How does an antibody grip a surface where charged and nonpolar side chains lie side by side? The target, a Streptomyces response regulator transcription factor (possibly one domain of it), presents arginine, lysine and glutamate among valines and leucines. Covering the nonpolar residues also strips water from nearby charges, and a binder has to repay that cost.

Target sequence: MSHREIEVVRLLAEGRSNRAIAEALYLSEATVKTHLVRVHRKLRVDNRAAAVSAAVRRGLLELT

Starting antibody Fv: VH: QVQLVQSGAEVKKPGSSVKVSCKASGGSFSKYAYSWVRQAPGQGLEYLGWIIPILDTTKYNEKFKGRVTITADKSTSTAYMELSSLRSEDTAVYYCARQGVSRDDPGNPLAYWGQGTMVTVSS VL: DVVMTQSPLSLPVTLGQPASISCRSSQSLEDGDGNYSLYWFQQRPGQSPRRLIYKVSNRDSGVPDRFSGSGSGTDFTLKISRVEAEDVGVYYCMQEIDEPGTFGQGTKLEIK

Predicted structure:
């Protein structure tokens, strides 16, 4: 996953909406949705919670 | 340094339940995936499922859906696997394992293994 | 479901000779980053399993360099360049692209 995709997933793990993620990263909501589509495809998942757990299990994201 | 110490052997009757514990030490507990794998006598390894305690997220092998419950107690750094409606074919050694996290192993599965817990189901 | 098929299931080997274990998956194990979620485990008699190799070819710490892994797509191989007595045991491949992972049937390595 790209650096930007990891940042999106980290904020996803915090429970942030697409709007909140877009604001935090200085992106449009459309761009956040594009990143999420790529993240879901790369992790082979079909929902937000599954994306977070897959990222943790594959060592792409370390929660604190 | 990461150590996983499991509860002792159990003998159970058909129809009962068993709950095996796996106490983790030597690192953080809640942020890693803990997995359960079993091995019937003379047989191969069979994956039961996993939990990520900080997310309270589980995933189960559908073969065991409805009979396996995986939980964690963050205060004691202990993962649990409970198998209900026991049958003779559930006789096996049950292992817990944790994902690896290091410079050279950024989260690959089943890096650290417990010693195993023999569960015998007999009438 | 991803089915993992190992061959051979029984592997008698003379000490000091090479050994090779094949693992095939029913689906590609490639993730979205070009890695393959394929793992190898060793279980010595009476012991818990031990991970040997992660993501096809990366040896875990403490694993001798006589062990090597290779492969891509659906075909993977574990090789031991010179078998030693301590290598007796059962070897399992595992995928974790479709969770929870699945193991191959195991290959029992014995000294003949």
């Amino acid at each position: 996953m790209s650096h930007r995709e990891i940042e999106v997933v980290r904020l996803l793990a915090e429970g942030r909406s697409n709007r909140a993620i877009a604001e935090a990263l200085y992106l449009s909501e459309a761009t956040v949705k594009t990143h999420l589509v790529r993240v879901h495809r790369k992790l082979r998942v079909d929902n937000r919670a599954a994306a977070v757990s897959a990222a943790v299990r594959r060592g792409l994201l370390e929660l604190t | 340094q990461v150590q996983l110490v499991q509860s002792g052997a159990e003998v159970k009757k058909p129809g009962s339940s068993v709950k095996v514990s796996c106490k983790a030490s030597g690192g953080s507990f809640s942020k890693y995936a803990y997995s359960w794998v079993r091995q019937a006598p003379g047989q191969g390894l069979e994956y039961l499922g996993w939990i990520i305690p900080i997310l309270d997220t589980t995933k189960y092998n559908e073969k065991f859906k409805g009979r396996v419950t995986i939980t964690a107690d963050k205060s004691t750094s202990t993962a649990y696997m409970e198998l209900s409606s026991l049958r003779s074919e559930d006789t096996a050694v049950y292992y817990c394992a944790r994902q690896g996290v290091s410079r050279d192993d950024p989260g690959n599965p089943l890096a650290y293994w417990g010693q195993g817990t023999m569960v015998t189901v007999s009438s | 479901d991803v089915v993992m098929t190992q061959s051979p299931l029984s592997l008698p080997v003379t000490l000091g000779q090479p050994a090779s274990i094949s693992c095939r998956s029913s689906q590609s194990l490639e993730d979205g980053d070009g890695n393959y979620s394929l793992y190898w485990f060793q279980q010595r008699p009476g012991q818990s399993p031990r991970r040997l190799i992660y993501k096809v070819s990366n040896r875990d710490s403490g694993v001798p360099d006589r062990f090597s892994g290779s492969g891509s797509g659906t075909d993977f191989t574990l090789k031991i360049s010179r078998v030693e007595a301590e290598d007796v045991g059962v070897y399992y491949c595992m995928q974790e692209i479709d969770e929870p992972g699945t193991f191959g049937q195991g290959t029992k390595l014995e000294i003949k």

Every structure and effect on binding here is computed, not measured. Numbering is sequential along each chain and follows no antibody scheme. Each mutant is made from and compared with the reference, the best design so far.

Q: Heavy-chain L55, in CDR-H2, rests against target V52, S53 and L63. Does L55F weaken or strengthen the association?

A: It is predicted to weaken it. The mutant has no reliable pose, so its contacts are unknown. A rigid ring may fit this patch less well than leucine.

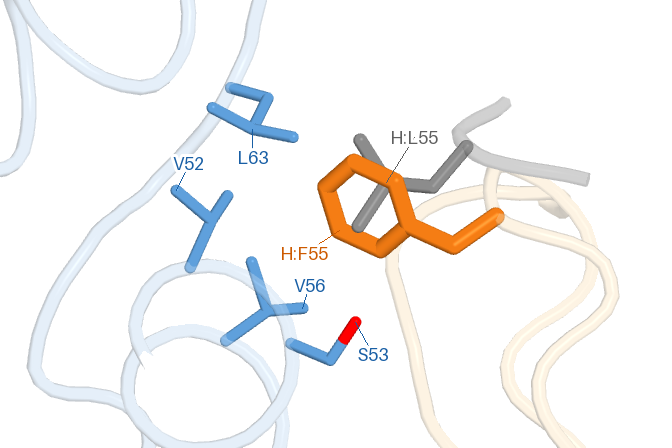
Heavy-chain L55F with target V52, S53, V56 and L63, showing the old side chain in gray, the new one in orange and target residues in blue. These views use one predicted model apiece and draw its polar contacts as dashes; a bond that most other predictions lack is treated as absent in the text.

Q: Heavy-chain Q99, in CDR-H3, hydrogen-bonds to the backbone of target V56 and R57. Would Q99H be an affinity-maturing change?

A: No, it sharply erodes predicted affinity, and the complex cannot be modelled with confidence. Histidine probably cannot match the reach and geometry of the glutamine amide.

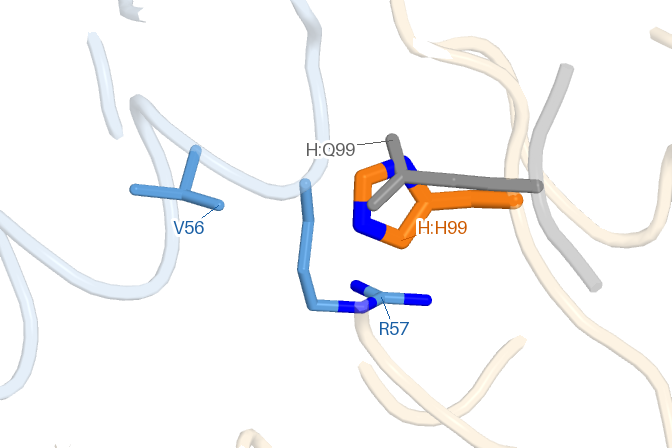
Heavy-chain Q99H with target V56 and R57.

Q: Heavy-chain T57, in CDR-H2, only grazes target S53. What does T57V do to the interaction?

A: Nothing notable; the modelled interaction holds and the reference stays. Valine grazes the same serine, while heavy-chain Y47 loses its hydrogen bond to target R57. The threonine hydroxyl seems dispensable in this design.

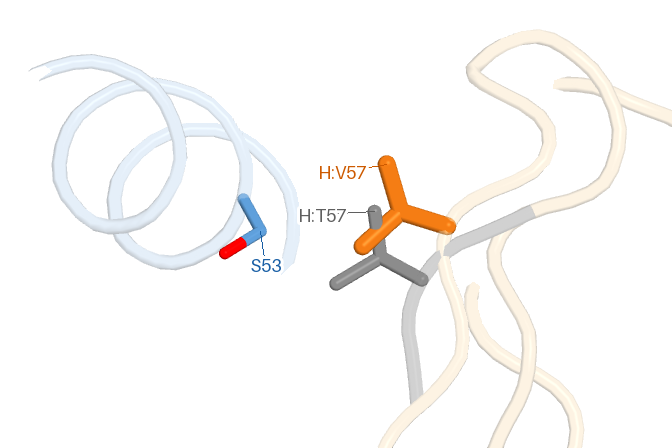
Heavy-chain T57V beside target S53.

Q: Heavy-chain A33, in CDR-H1, lies against target R57. Is A33K a gain, a loss or neutral for binding?

A: A large predicted loss, with no dependable pose. Lysine likely crowds the arginine and brings a repelling positive charge.

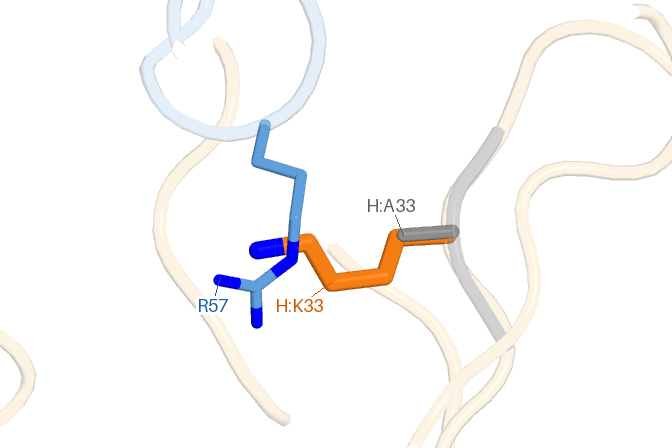
Heavy-chain A33K, overlaid on the reference pose, with target R57.

Q: Light-chain I97, in CDR-L3, contacts target R44. Is the I97F mutant a poorer binder than the reference?

A: No, it is predicted to be equivalent, and it is not kept. Phenylalanine also lies against target R44, though the backbone of light-chain E30 loses its hydrogen bond to that arginine. There appears to be room for a ring but little reward.

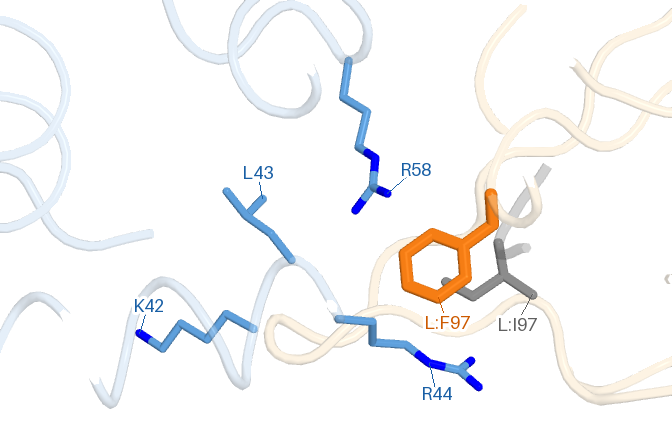
Light-chain I97F with target K42, L43, R44 and R58.

Q: Heavy-chain S35, in CDR-H1, makes only glancing contact with target R57. Does S35W weaken or strengthen the association?

A: It greatly weakens the computed association, and no trustworthy pose emerges. Tryptophan probably takes up space that the arginine or the surrounding antibody needs.

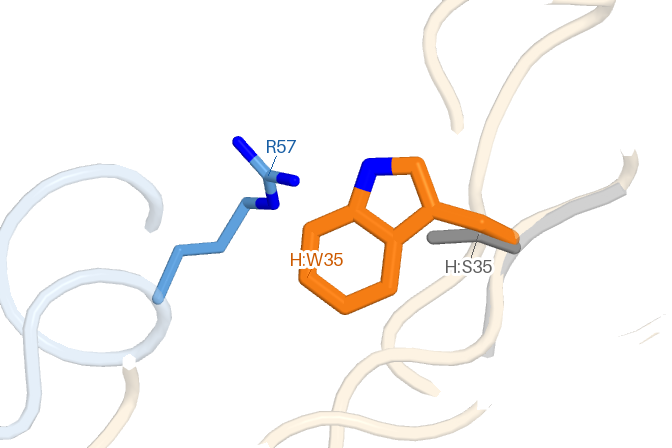
Heavy-chain S35W, overlaid on the reference pose, with target R57.

Q: Heavy-chain I52, in CDR-H2, sits against S53, V56 and R57 on a target helix. Would I52Q mature affinity?

A: No, predicted affinity falls steeply, and the new contacts cannot be assigned. A flexible, polar amide is presumably a poor replacement for a well-fitted hydrocarbon.

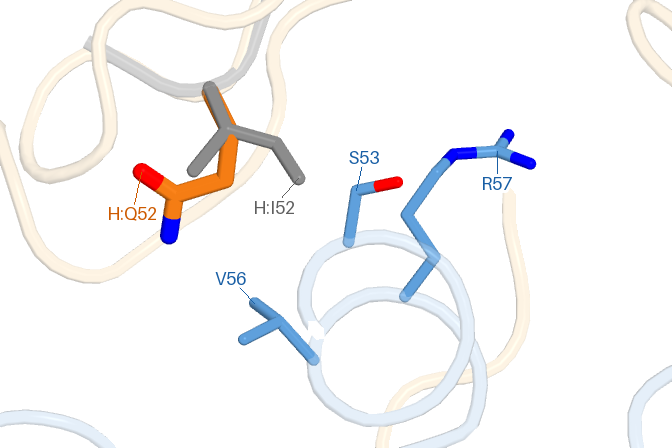
Heavy-chain I52Q, overlaid on the reference pose, with target S53, V56 and R57.

Q: At that same helix contact, what does heavy-chain I52V do to the interaction?

A: It loosens the predicted interaction, though less than glutamine does. The pose is again uncertain. Valine is nonpolar but one carbon smaller, which suggests that reach matters here as well as hydrophobicity.

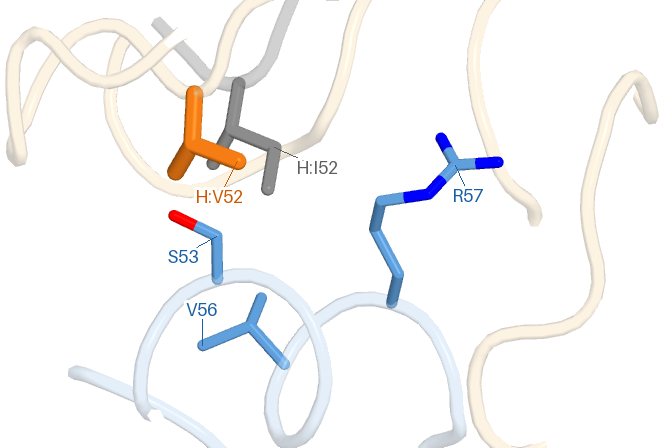
Heavy-chain I52V with target S53, V56 and R57.

Q: Light-chain E96, in CDR-L3, forms a salt bridge with target R57. Is E96D a gain, a loss or neutral?

A: A predicted gain, and this mutant becomes the reference. Aspartate keeps the bridge. Light-chain E99 adds one to target R58, and the backbone of light-chain S28 hydrogen-bonds to target R44, while heavy-chain L55 leaves target S53. The shorter acid may let the light chain settle more favorably.

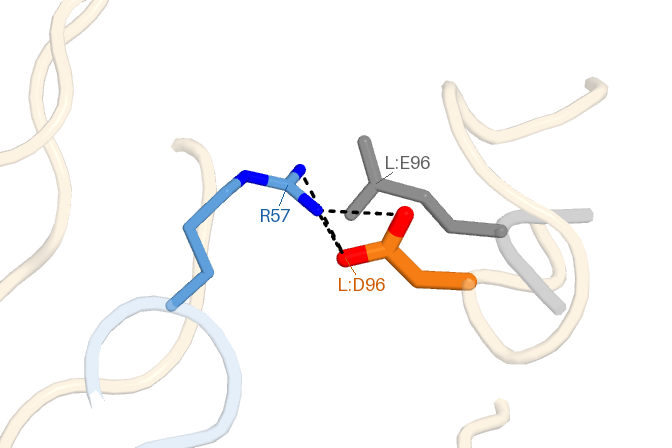
Light-chain E96D beside target R57.

Q: Light-chain D96 now holds that bridge to target R57. Is the D96W mutant a poorer binder than the reference?

A: Yes, it is predicted to be far poorer, with no credible pose. Losing the charge partner and adding a bulky ring probably both hurt.

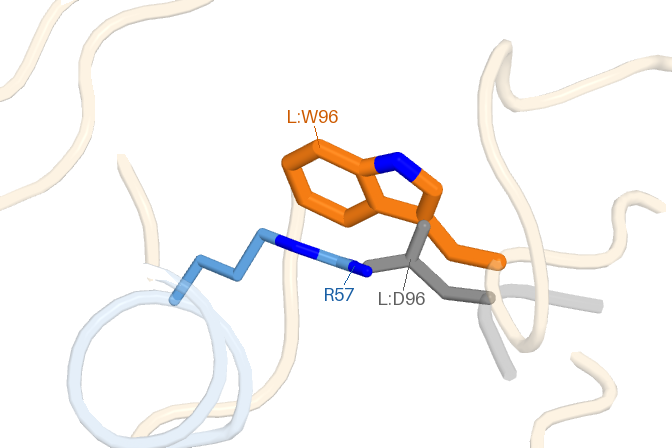
Light-chain D96W beside target R57.

Q: Light-chain S37, in CDR-L1, has no consistent target contact. Does S37Y weaken or strengthen the association?

A: It strengthens the modelled association and joins E96D in the reference. Tyrosine reaches target R58, although heavy-chain L55 loses contact with target V52. The ring likely spans a gap that serine cannot, offering the arginine a broad surface to lie against.

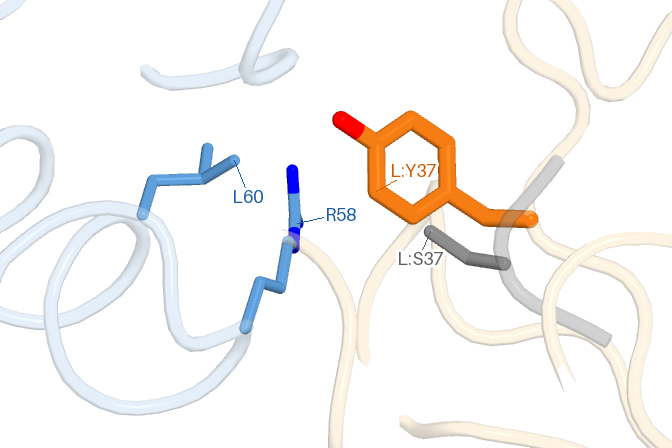
Light-chain S37Y with target R58 and L60.

Q: Heavy-chain R103, in CDR-H3, makes no lasting contact with the target. Would R103Y be affinity-maturing?

A: No, it erodes predicted affinity. Tyrosine finds no regular partner either, and heavy-chain Q99 gains packing against target V56. The contacts do not explain the decline.

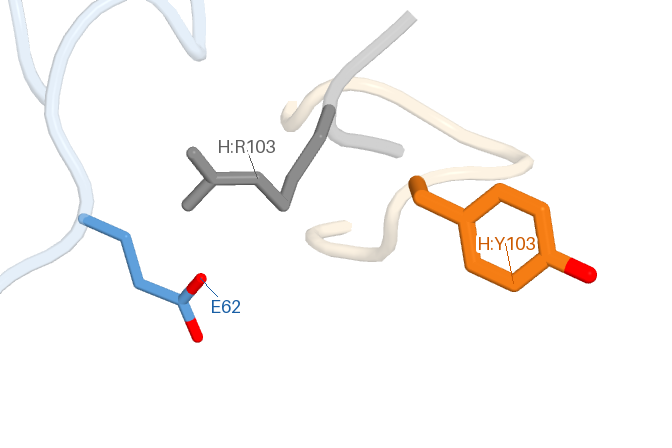
Heavy-chain R103Y with target E62.

Q: Light-chain D31, in CDR-L1, brushes target M1 and K42. Light-chain I97 contacts target R44 and makes a backbone hydrogen bond to target R58. What does D31S/I97V do to the interaction?

A: It loosens the computed interaction. Valine keeps the isoleucine's contacts, and serine hydrogen-bonds to the backbone of target K42. However, hydrogen bonds vanish from heavy-chain T57 to target S53, light-chain Q27 to target R44, and light-chain D33 to the target M1 backbone. CDR-L1 may shift, but neither substitution is tested alone.

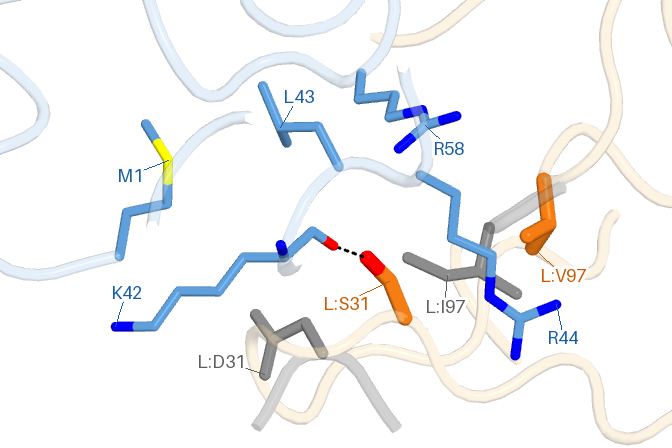
Light-chain D31S/I97V with target M1, K42, R44 and R58.

Q: Light-chain E99, in CDR-L3, forms a salt bridge with target R57. Is E99D a gain, a loss or neutral?

A: Neutral in the prediction, so the reference stands. The bridge survives, and heavy-chain L55 regains target V52. The acid's length seems to matter less here than at light-chain position 96.

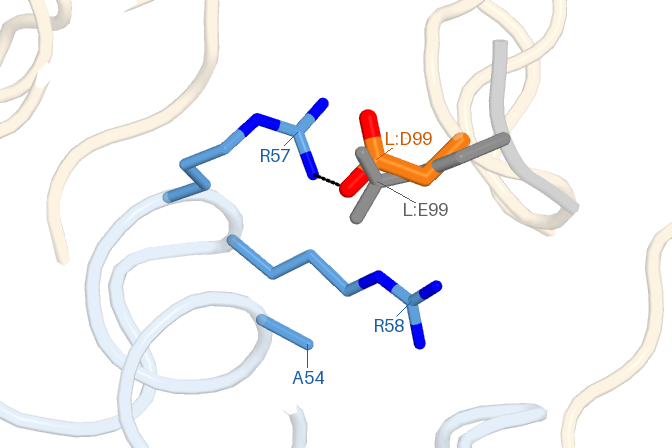
Light-chain E99D with target A54, R57 and R58.

Q: Light-chain D31 lies just within reach of target M1 and K42. Is the D31Q mutant a poorer binder than the reference?

A: Yes, it is expected to be much poorer. Glutamine leans on target R44, while hydrogen bonds from light-chain S28 to target R44 and light-chain D33 to target M1 disappear. Light-chain D33 no longer sits near the like-charged target E5, and heavy-chain L55 regains target V52, but these do not compensate. Aspartate may hold CDR-L1 in a shape that positions its neighbors.

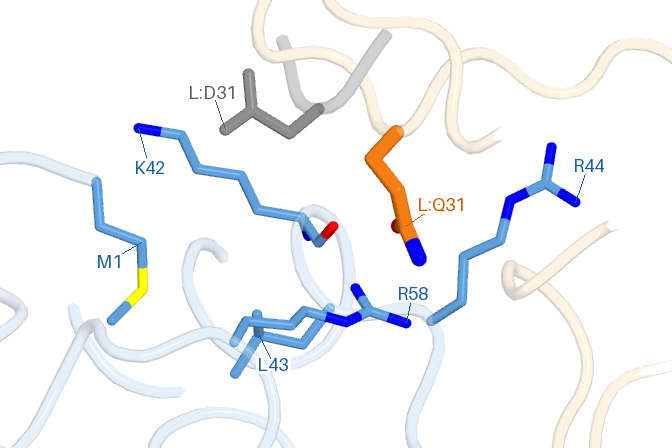
Light-chain D31Q with target M1, K42, R44 and R58.

Q: Light-chain I97 meets target R44 and has a backbone hydrogen bond to target R58. Does I97P weaken or strengthen the association?

A: It is predicted to do neither and is not kept. Proline preserves both contacts. Light-chain D96 gains a salt bridge to target R58, and heavy-chain L55 and Q99 gain packing against target V52 and V56 respectively, while light-chain Q27 loses its bond to target R44. These shifts may roughly cancel.

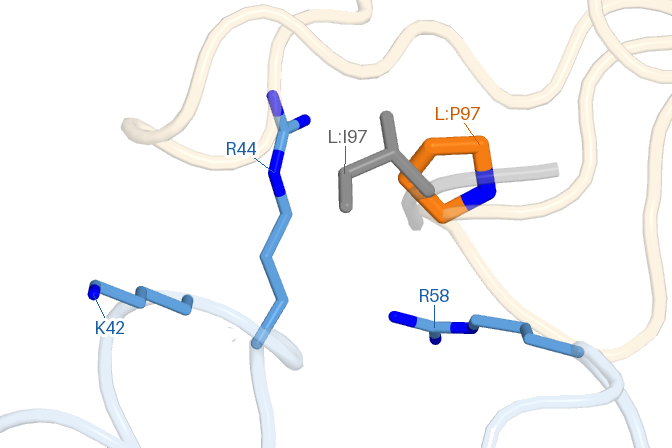
Light-chain I97P with target K42, R44 and R58.

Q: Heavy-chain V101, in CDR-H3, scarcely reaches target E62, and light-chain E99 pairs with target R57. Would heavy-chain V101F/light-chain E99L mature affinity?

A: Yes, predicted affinity rises, and both substitutions enter the reference. Phenylalanine covers target G59 and E62, while leucine trades the salt bridge for packing against target A54, R57 and R58. Target R57 loses contact with heavy-chain A33 but gains heavy-chain P109 and a hydrogen bond to the light-chain P100 backbone. Heavy-chain L55 regains target V52. Broader packing plausibly outweighs the lost bridge, though neither substitution can be credited separately.

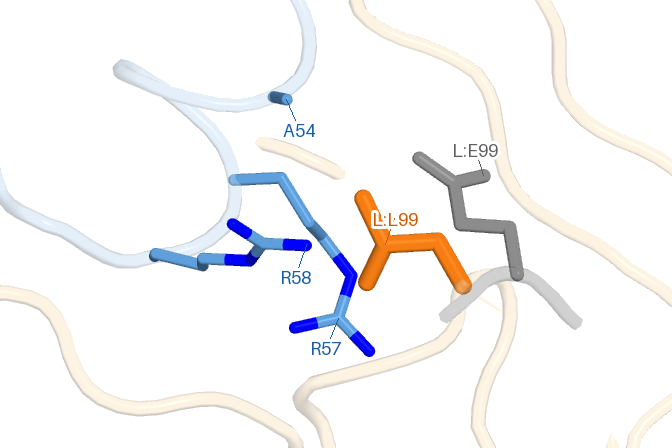
Light-chain E99L with target A54, R57 and R58.

Q: Light-chain D96 forms a salt bridge with target R57, light-chain I97 contacts target R44, and both make backbone hydrogen bonds to target R58. What does D96M/I97V do to the interaction?

A: It greatly loosens the predicted interaction, leaving no reliable pose. Removing the remaining acidic partner of target R57 is a plausible cause, consistent with D96W, but valine's share cannot be separated.

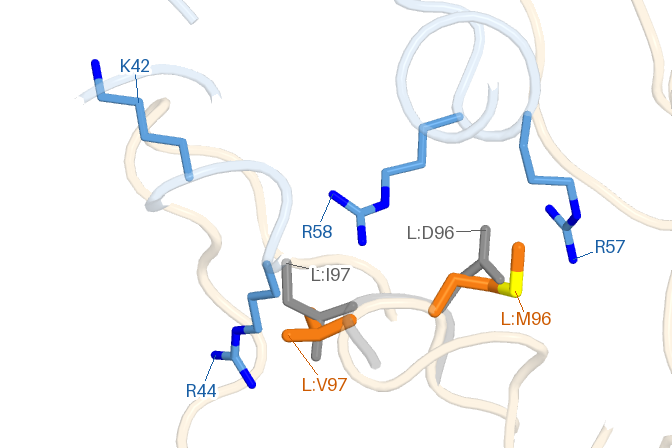
Light-chain D96M/I97V, overlaid on the reference pose, with target K42, R44, R57 and R58.

The best design of the series carries heavy-chain V101F and light-chain S37Y/E96D/E99L. It is predicted to bind far better than the start, with moderate confidence in its modelled interface.

Final sequence: VH: QVQLVQSGAEVKKPGSSVKVSCKASGGSFSKYAYSWVRQAPGQGLEYLGWIIPILDTTKYNEKFKGRVTITADKSTSTAYMELSSLRSEDTAVYYCARQGFSRDDPGNPLAYWGQGTMVTVSS VL: DVVMTQSPLSLPVTLGQPASISCRSSQSLEDGDGNYYLYWFQQRPGQSPRRLIYKVSNRDSGVPDRFSGSGSGTDFTLKISRVEAEDVGVYYCMQDIDLPGTFGQGTKLEIK

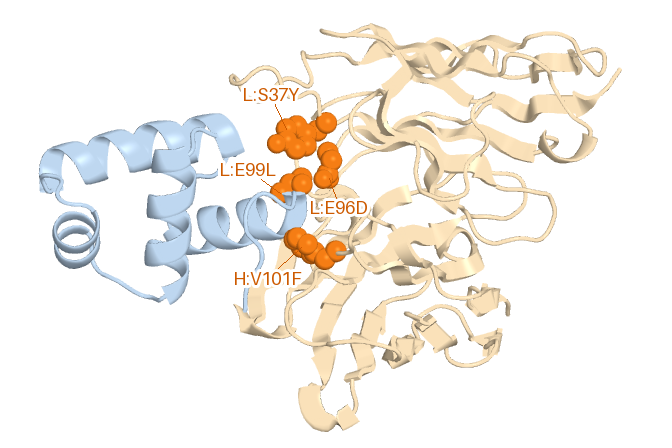
The final complex, with the target in pale blue, the binder in pale orange and side chains that differ from the start as orange spheres.

The predictions favor a binder built around target R57, with one well-placed acid and close packing. Aspartate suits light-chain position 96 best among the residues tried. Heavy-chain W50 and P109 pack against the arginine, and heavy-chain Y47 and the light-chain P100 backbone supply hydrogen bonds. A second acid at light-chain position 99 can give way to leucine, at least alongside heavy-chain F101 over target G59 and E62.

Around this center, they favor tyrosine at light-chain position 37 for target R58, glutamine at heavy-chain position 99 for the target backbone, and aliphatic heavy-chain I52 and L55 for the patch of target V52, V56 and L63. Light-chain position 97, beside target R44, accepts isoleucine, phenylalanine or proline. Light-chain D31 and heavy-chain R103 appear worth keeping despite little direct contact.

The predictions argue against crowding target R57 with lysine at heavy-chain position 33 or tryptophan at 35, changing the size or polarity of the aliphatic CDR-H2 pair, and removing the acid at light-chain position 96.